Mutations in a minibinder against an Actinomycetota nucleotidyltransferase

Target nucleotidyltransferase: MAARPDLRSIVERNRMEILDLVRRHRGRSIAVFGSVARGEATLDSDIDFLVEFESSTSLLDLVHLEAALAELLGVDVDVVSEGALLDRDAEIRNDAIKL

Starting minibinder, 87 residues: SLRREASALLEAITRDVAIYKAALDSGRTPLAELKRMKREAMDQFDALQDVIDIFPKSSPLRAQLMEISAELLAVFRQLRKEVIRLQ

This is the structural model for those sequences.
Amino acid sequence: MAARPDLRSIVERNRMEILDLVRRHRGRSIAVFGSVARGEATLDSDIDFLVEFESSTSLLDLVHLEAALAELLGVDVDVVSEGALLDRDAEIRNDAIKL
Amino acid sequence: SLRREASALLEAITRDVAIYKAALDSGRTPLAELKRMKREAMDQFDALQDVIDIFPKSSPLRAQLMEISAELLAVFRQLRKEVIRLQ
């Protein structure tokens, strides 16, 4: 019997597709952070992604990427732009596990 | 006129946001209907961004359009979450 899936394994199984979506939506890189990165997530948790976007991106790029990732993974997601982080958000950068 | 058309869009989306919220609150809306509402909300959000860009940043109408745009996005995310929960 296969082990119960967790959110980390769902991300890993879909790594290539995630990276393709990121590129299609003007992203340069993507990482997981938050409860998934800390190994504290349940299947009811959202997946938090930190994305470095090209400087010319818009709110639409972020919203469309977020929606596409949720559709791909079958789990709700939150996308945070790396460019929107403040110095006080250093914990997010420290937790982040780049794909 | 563009102002009249944007005001009509503002009114229509305000009405639709209320409908989407009611569907979420009922707890009894079929999955297929929630999926339809999710797609509509995203399409409306996209259209709204195009309309917002027509007006100068100082326009009170632009500010109203931006406010309803934020509300629509929040409802879209709620619809998406509920669709995922029910799938």
């Amino acid at each position: 019997m296969a082990a119960r899936p967790d959110l980390r394994s769902i991300v890993e199984r879909n790594r290539m597709e995630i990276l393709d979506l990121v590129r299609r939506h003007r992203g340069r890189s993507i990482a997981v952070f938050g409860s998934v990165a800390r190994g504290e997530a349940t299947l009811d948790s959202d997946i938090d992604f930190l994305v470095e976007f090209e400087s010319s991106t818009s709110l639409l790029d972020l919203v469309h990427l977020e929606a596409a990732l949720a559709e791909l993974l079958g789990v709700d997601v939150d996308v945070v732009s790396e460019g929107a982080l403040l110095d006080r958000d250093a914990e997010i950068r420290n937790d982040a596990i780049k794909l | 006129s563009l102002r009249r058309e944007a005001s009509a869009l503002l009114e229509a989306i305000t009405r639709d946001v209320a409908i989407y919220k009611a569907a979420l609150d009922s707890g009894r809306t079929p999955l297929a209907e929630l999926k339809r509402m999710k797609r509509e909300a995203m399409d409306q959000f996209d259209a709204l961004q195009d309309v917002i860009d027509i007006f100068p940043k100082s326009s009170p109408l632009r500010a109203q359009l931006m406010e309803i745009s934020a509300e629509l996005l929040a409802v879209f995310r709620q619809l998406r979450k509920e669709v995922i929960r029910l799938q």

The site centres on a helical stretch of the target that presents hydrophobic Leu59, Leu60 and Val63 alongside His64, Glu66 and Ala67. It extends to loop residues Val75 and Asp76 and to Val77 in the following strand. The binder meets this surface with its second helix, which carries Met42, Phe45 and Asp46, and its third, which carries Leu73, Phe76, Arg77, Arg80 and Ile84.

All structures and changes in binding described here are computed by a model that assesses predicted interfaces, and none is measured. Each mutant is made from the running best, initially the starting design, and compared with it.

1. Met42→Trp replaces a residue on the binder's second helix that rests against target Val63 and His64. The mutant underperforms the starting design in silico by a wide margin and is set aside. The model cannot place it on the target with confidence, so its contacts are unknown. A rigid indole is probably too bulky for a space that flexible methionine can adapt to.

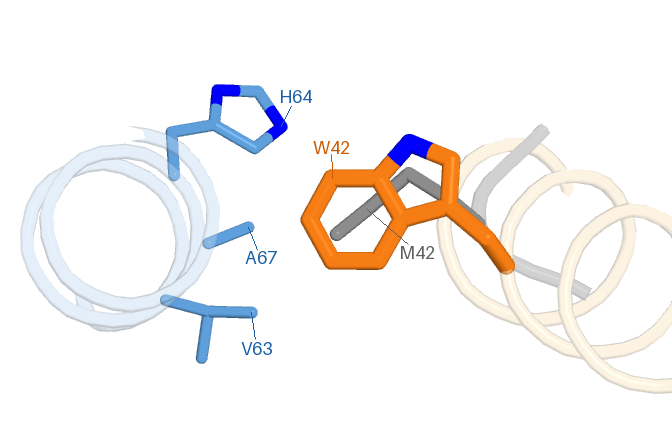
Close-up of Met42→Trp, with the old side chain in gray, the new one in orange, and target Val63, His64 and Ala67 in blue. Here and below, any dashes link polar atoms that lie close in one sampled model; only those that persist from model to model count as bonds in the text.

2. Ile84→Thr alters the far end of the binder's third helix, where isoleucine lies against target Val75 and Asp76. Predicted affinity is far lower, and Ile84 stays. No reliable bound arrangement emerges. Threonine keeps the branched shape but is smaller and carries a hydroxyl, which suggests that branching alone cannot replace the nonpolar surface covering this target loop.

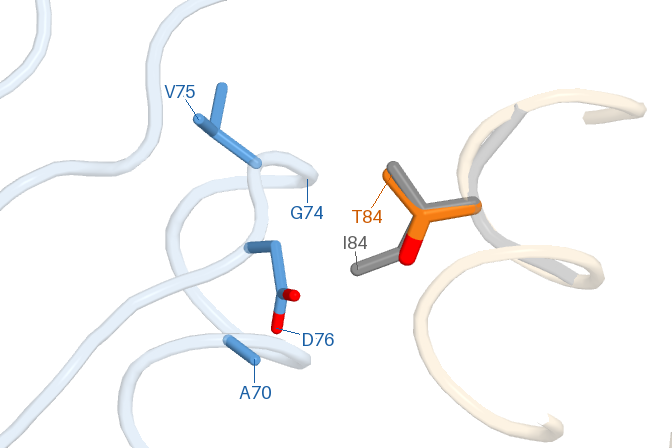
Ile84→Thr laid onto the earlier design's pose, with target Ala70, Gly74, Val75 and Asp76.

3. Ile84→Asn puts an amide at the same binder position, in place of the hydrocarbon that touches target Val75 and Asp76. This mutant underperforms heavily in silico and is dropped. Its placement is also uncertain. Both substitutions point to a need for hydrophobic bulk here, although both also suit a helix less well than isoleucine does, which may add to the cost.

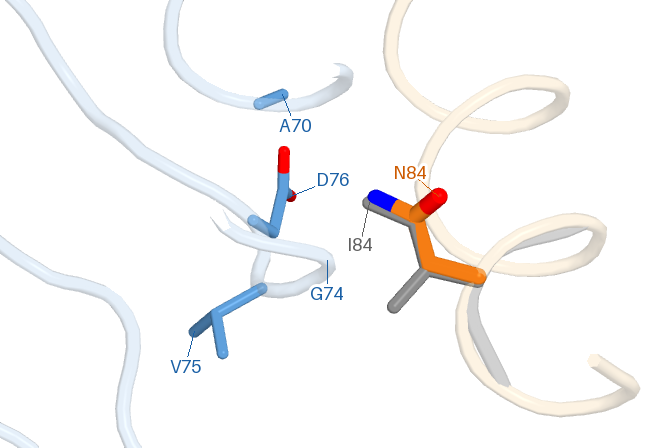
Ile84→Asn superimposed on the earlier design's pose, beside target Ala70, Gly74, Val75 and Asp76.

4. Arg80→Gln changes a third-helix residue that lies along target Glu66, forms salt bridges with Glu66 and Asp76, and hydrogen-bonds to the backbone of target Val77. The result is a much lower predicted affinity, so arginine is retained. The model finds no convincing complex. Glutamine can donate hydrogen bonds, but it is neutral and shorter, and presumably cannot link the acidic groups of the target's helix and loop.

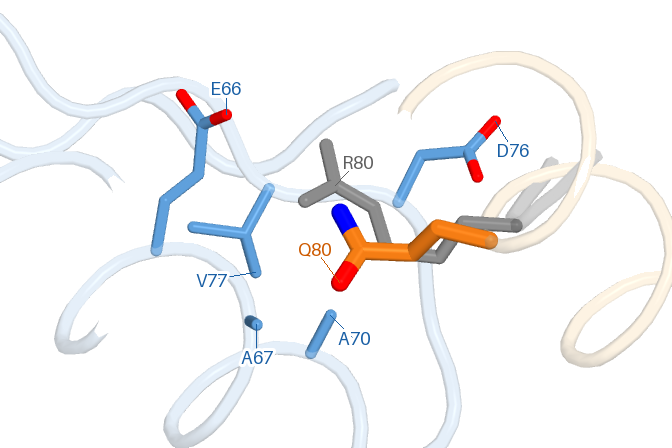
Arg80→Gln among target Glu66, Ala67, Ala70, Asp76 and Val77.

5. Asp46→Thr removes a carboxylate on the binder's second helix that hydrogen-bonds to target His64. The mutant underperforms in silico, leaving the running best unchanged. Its position on the target is too uncertain for contacts to be assigned. Threonine's short, neutral side chain is likely a poorer partner for the histidine.

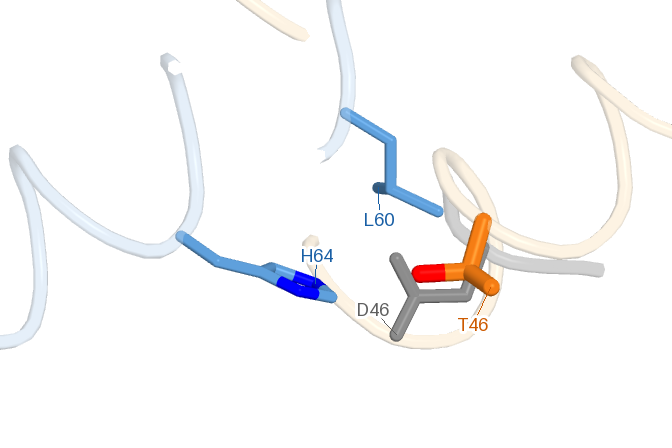
Binder Asp46→Thr near target Leu60 and His64.

6. Asp46→Asn exchanges that same partner of target His64 for an amide of nearly identical shape. Predicted affinity is far lower than for the running best, and aspartate stays. Again there is no dependable pose. Since both neutral replacements lose ground, the negative charge or the carboxylate's strength as a hydrogen-bond acceptor seems to matter. Why asparagine costs more than threonine is unclear.

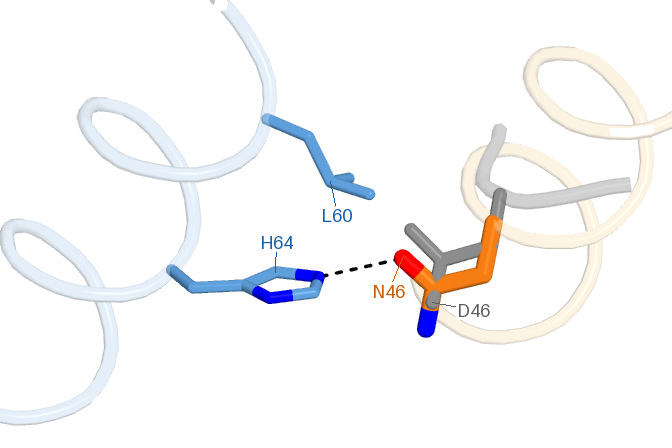
Binder Asp46→Asn near target Leu60 and His64.

7. Arg77→Tyr places an aromatic ring on the binder's third helix, where arginine forms a salt bridge with target Glu66. In silico the mutant underperforms severely and is not kept. The model does not settle on a binding mode. The likely cost is the lost positive charge beside Glu66, though the ring may also fit poorly.

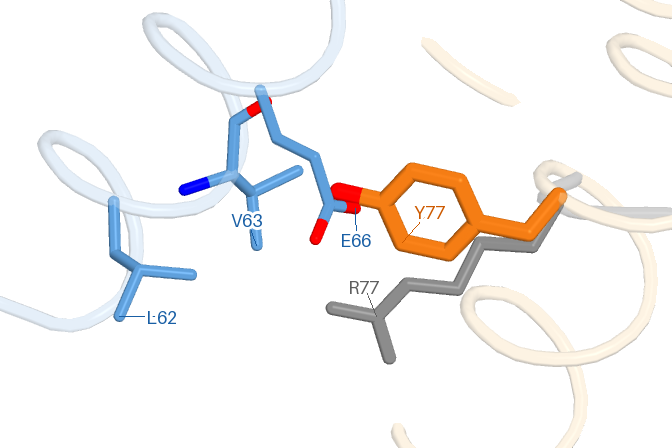
Arg77→Tyr laid onto the earlier design's pose, with target Leu62, Val63 and Glu66.

8. Lys57→Ala trims a binder loop residue that has no consistent contact with the target. Predicted affinity is essentially unchanged, and the starting design remains the running best. Alanine makes no lasting contact either, so the length and charge of this side chain appear to matter little.

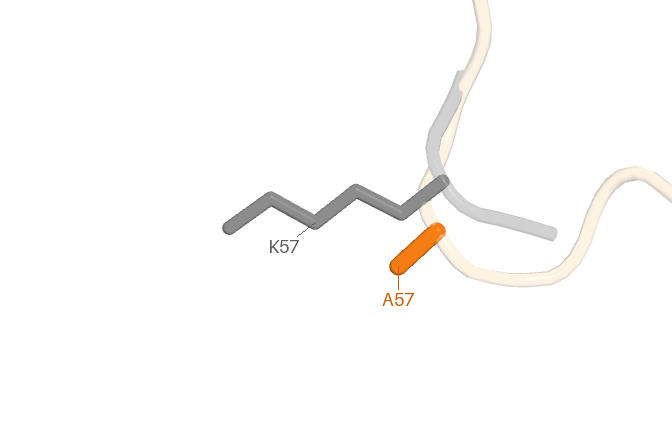
Lys57→Ala, with no target residue close enough to be drawn.

9. Phe76→Tyr adds a hydroxyl to a ring on the binder's third helix that sits against target Ala67. The mutant outperforms the starting design in silico and becomes the running best. Tyrosine only grazes Ala67, while elsewhere binder Lys81 gains a salt bridge with the target's own Asp46, a loop residue. The more polar ring may shift how the helix sits and let that pair form, in which case the benefit is indirect.

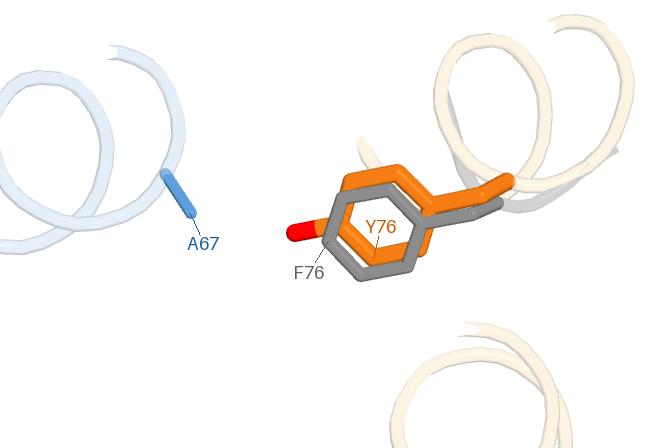
Phe76→Tyr beside target Ala67.

10. Phe45→Ile replaces the second-helix ring that nestles against target Leu59, Leu60 and Val63. Predicted affinity is lower than for the running best, which keeps Phe45. Isoleucine makes only glancing contact with Leu60. It is hydrophobic, but apparently too short and narrow to cover the patch that the phenyl ring spans.

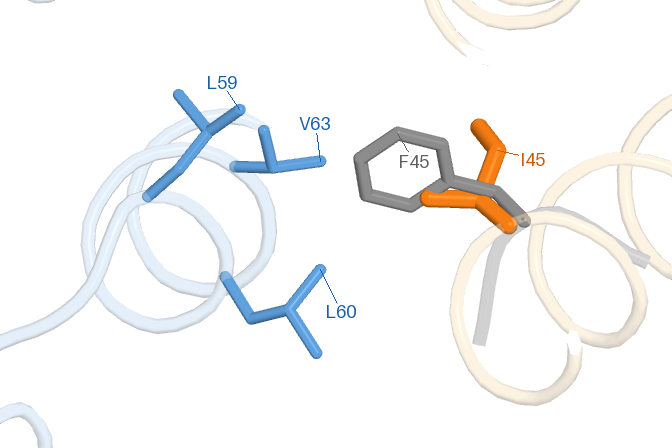
Phe45→Ile facing target Leu59, Leu60 and Val63.

11. Lys21→Arg swaps one basic residue for another on the binder's first helix, at a position that does not engage the target. The mutant performs about the same in silico and is not carried forward. Arginine also finds no regular partner on the target, as might be expected of a conservative change outside the interface.

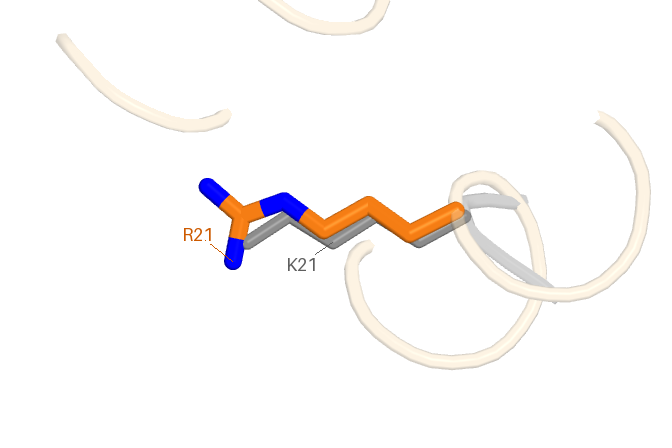
Lys21→Arg, with no target residue near enough to appear.

12. Arg39→Ala and Phe55→Met are made together, in the binder's second helix and a loop respectively, and neither original residue holds a contact with the target. Predicted affinity is higher, and both mutations enter the running best. Neither new residue holds one either, so contacts do not explain the gain. Alanine's preference for helices or the change in charge could contribute, but neither mutation is tested alone and the credit cannot be divided.

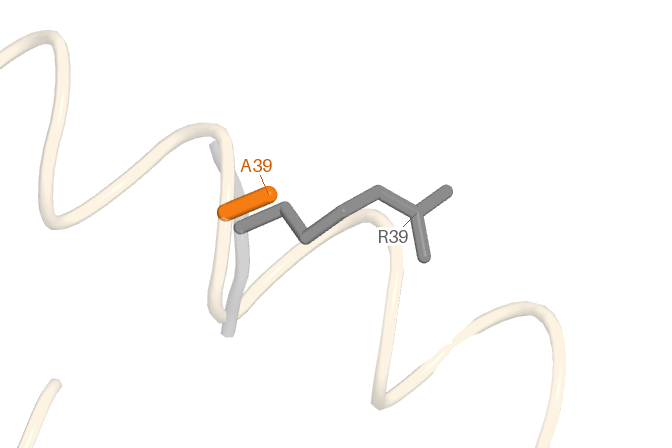
Arg39→Ala, with no target residue within drawing range.

13. Phe45→Arg and Tyr76→Phe change the binder ring that covers target Leu59, Leu60 and Val63 and revert the tyrosine that brushes target Ala67. The pair greatly underperforms the running best in silico, and neither mutation is kept. No trustworthy complex is predicted. A charge on the hydrophobic patch is a plausible cause, but the reversion also undoes an earlier gain, so the loss cannot be assigned to arginine alone.

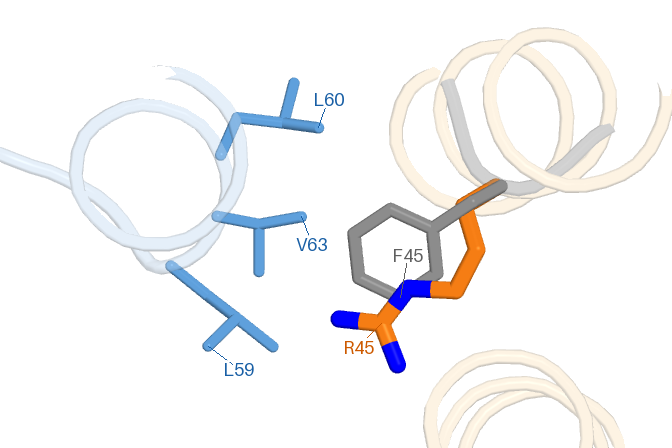
Phe45→Arg superimposed on the earlier design's pose, with target Leu59, Leu60 and Val63.

14. Arg28→Lys and Ser58→Gly alter binder loop positions that lack persistent contact with the target. Predicted affinity stays about level, so the running best keeps Arg28 and Ser58. The replacements likewise stay out of the interface, which probably explains why the combination is tolerated.

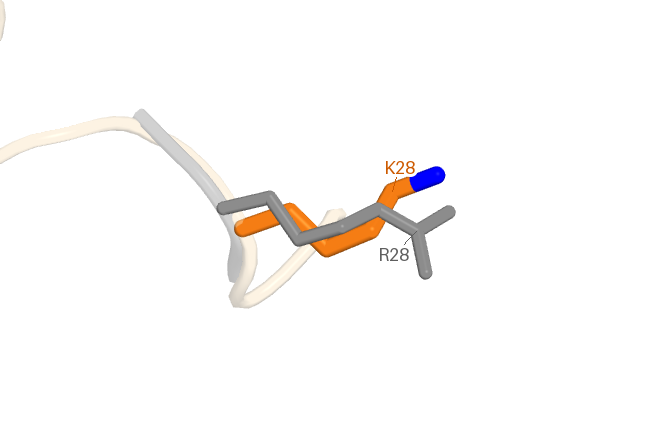
Arg28→Lys, with no target residue close enough to show.

15. Arg80→Leu puts a hydrocarbon in place of the binder arginine that pairs with target Glu66 and Asp76 and reaches the backbone of target Val77. The mutant has a far lower predicted affinity and is discarded. Its bound position is unresolved. Leucine suits a helix but offers neither charge nor side-chain hydrogen bonds. Taken with the glutamine result, this suggests that the site needs arginine's long reach and charged tip.

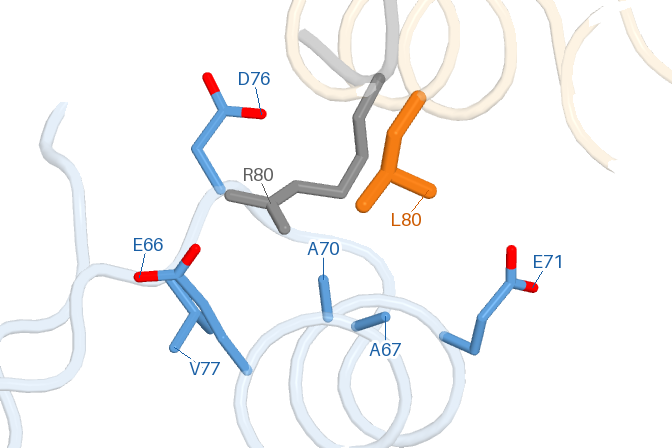
Arg80→Leu among target Glu66, Ala67, Ala70, Glu71, Asp76 and Val77.

16. Gln49→Met changes a residue on the binder's second helix that leans on target Leu60. In silico this mutant outperforms the running best and takes its place. Methionine touches Leu60 only lightly, so closer packing does not account for the result. One possibility is that a flexible nonpolar chain avoids the cost of holding a polar amide beside a hydrophobic patch, and methionine may also favor the helix.

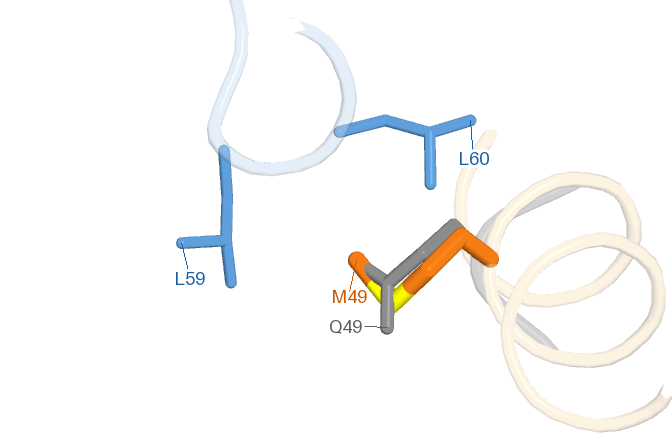
Gln49→Met next to target Leu59 and Leu60.

17. Phe45→Val sets a small branched side chain where the binder's ring meets target Leu59, Leu60 and Val63. Predicted affinity is much lower, and phenylalanine is retained. Valine scarcely reaches Leu60, and although binder Met49 now settles against that leucine, it does not make up the loss. As with isoleucine, the likely problem is that too much of the patch is left uncovered.

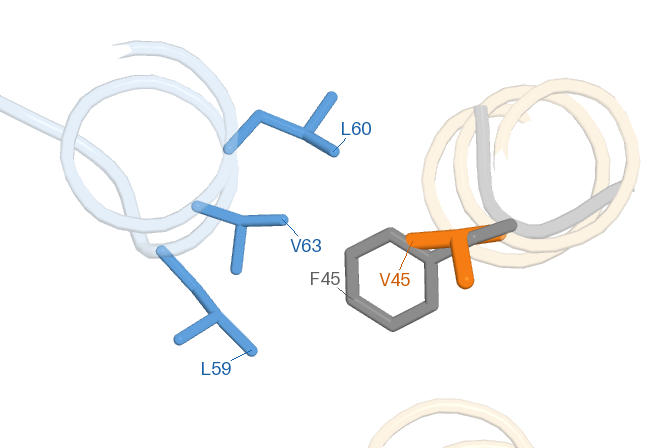
Phe45→Val facing target Leu59, Leu60 and Val63.

18. Met49→Tyr introduces an aromatic ring where the binder's methionine skims target Leu60. The mutant underperforms in silico, so Met49 stays. Tyrosine rests against target Leu59 instead, which shows that a new contact need not improve the prediction. Its rigid ring and polar hydroxyl may suit this edge of the patch less well than a pliable nonpolar chain.

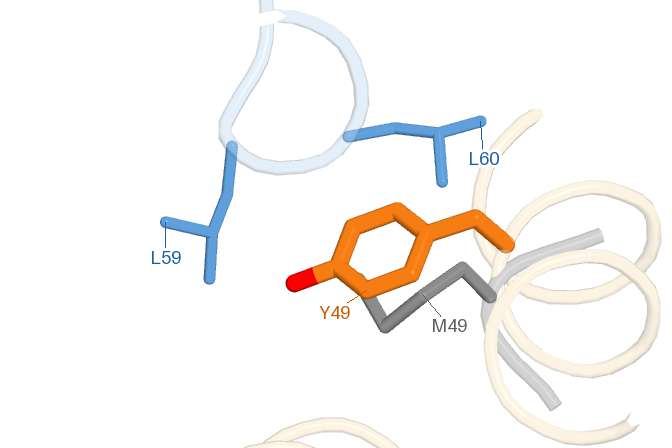
Met49→Tyr next to target Leu59 and Leu60.

The best design overall is mutant 16, which carries Arg39→Ala, Gln49→Met, Phe55→Met and Phe76→Tyr: SLRREASALLEAITRDVAIYKAALDSGRTPLAELKRMKAEAMDQFDALMDVIDIMPKSSPLRAQLMEISAELLAVYRQLRKEVIRLQ

It far outperforms the starting design in silico, and its interface is predicted with confidence. None of the mutated residues makes firm contact with the target. The main original contacts persist, joined by the salt bridge from binder Lys81 to target Asp46.

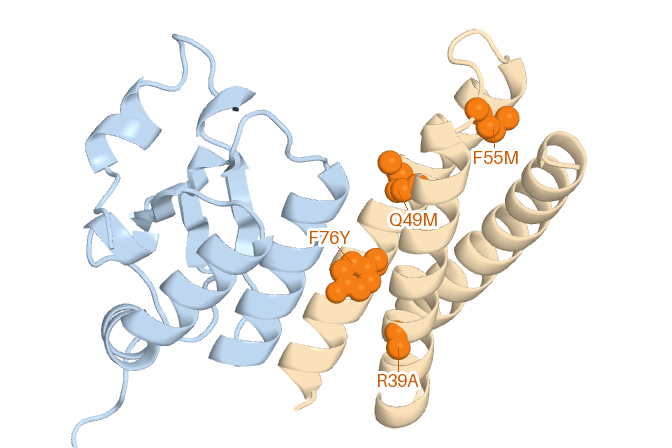
The whole final complex, with the target in pale blue, the binder in pale orange, and side chains that differ from the start as orange spheres.

Against this target, the predictions favor a binder that covers the hydrophobic patch and complements the polar groups beside it. On the second helix, that means a broad aromatic Phe45 over target Leu59, Leu60 and Val63, a flexible Met42 against target Val63 and His64, and a carboxylate at position 46 for target His64. On the third, it means Arg77 for target Glu66, Arg80 for target Glu66, Asp76 and the Val77 backbone, and a hydrophobic Ile84 against target Val75 and Asp76. Binder Leu73, on target Val63, and binder Lys81 also belong to the modelled interface, though neither is varied.

At the binder's margins, the predictions prefer tyrosine to phenylalanine at position 76 and methionine to glutamine or tyrosine at position 49. They also favor Ala39 and Met55 as a pair, while the changes tried at positions 21, 28, 57 and 58 make little difference. They argue against neutralizing binder Asp46, Arg77 or Arg80, shrinking Phe45, putting tryptophan at position 42, or placing a small polar residue at position 84. A charge at position 45 is probably also best avoided.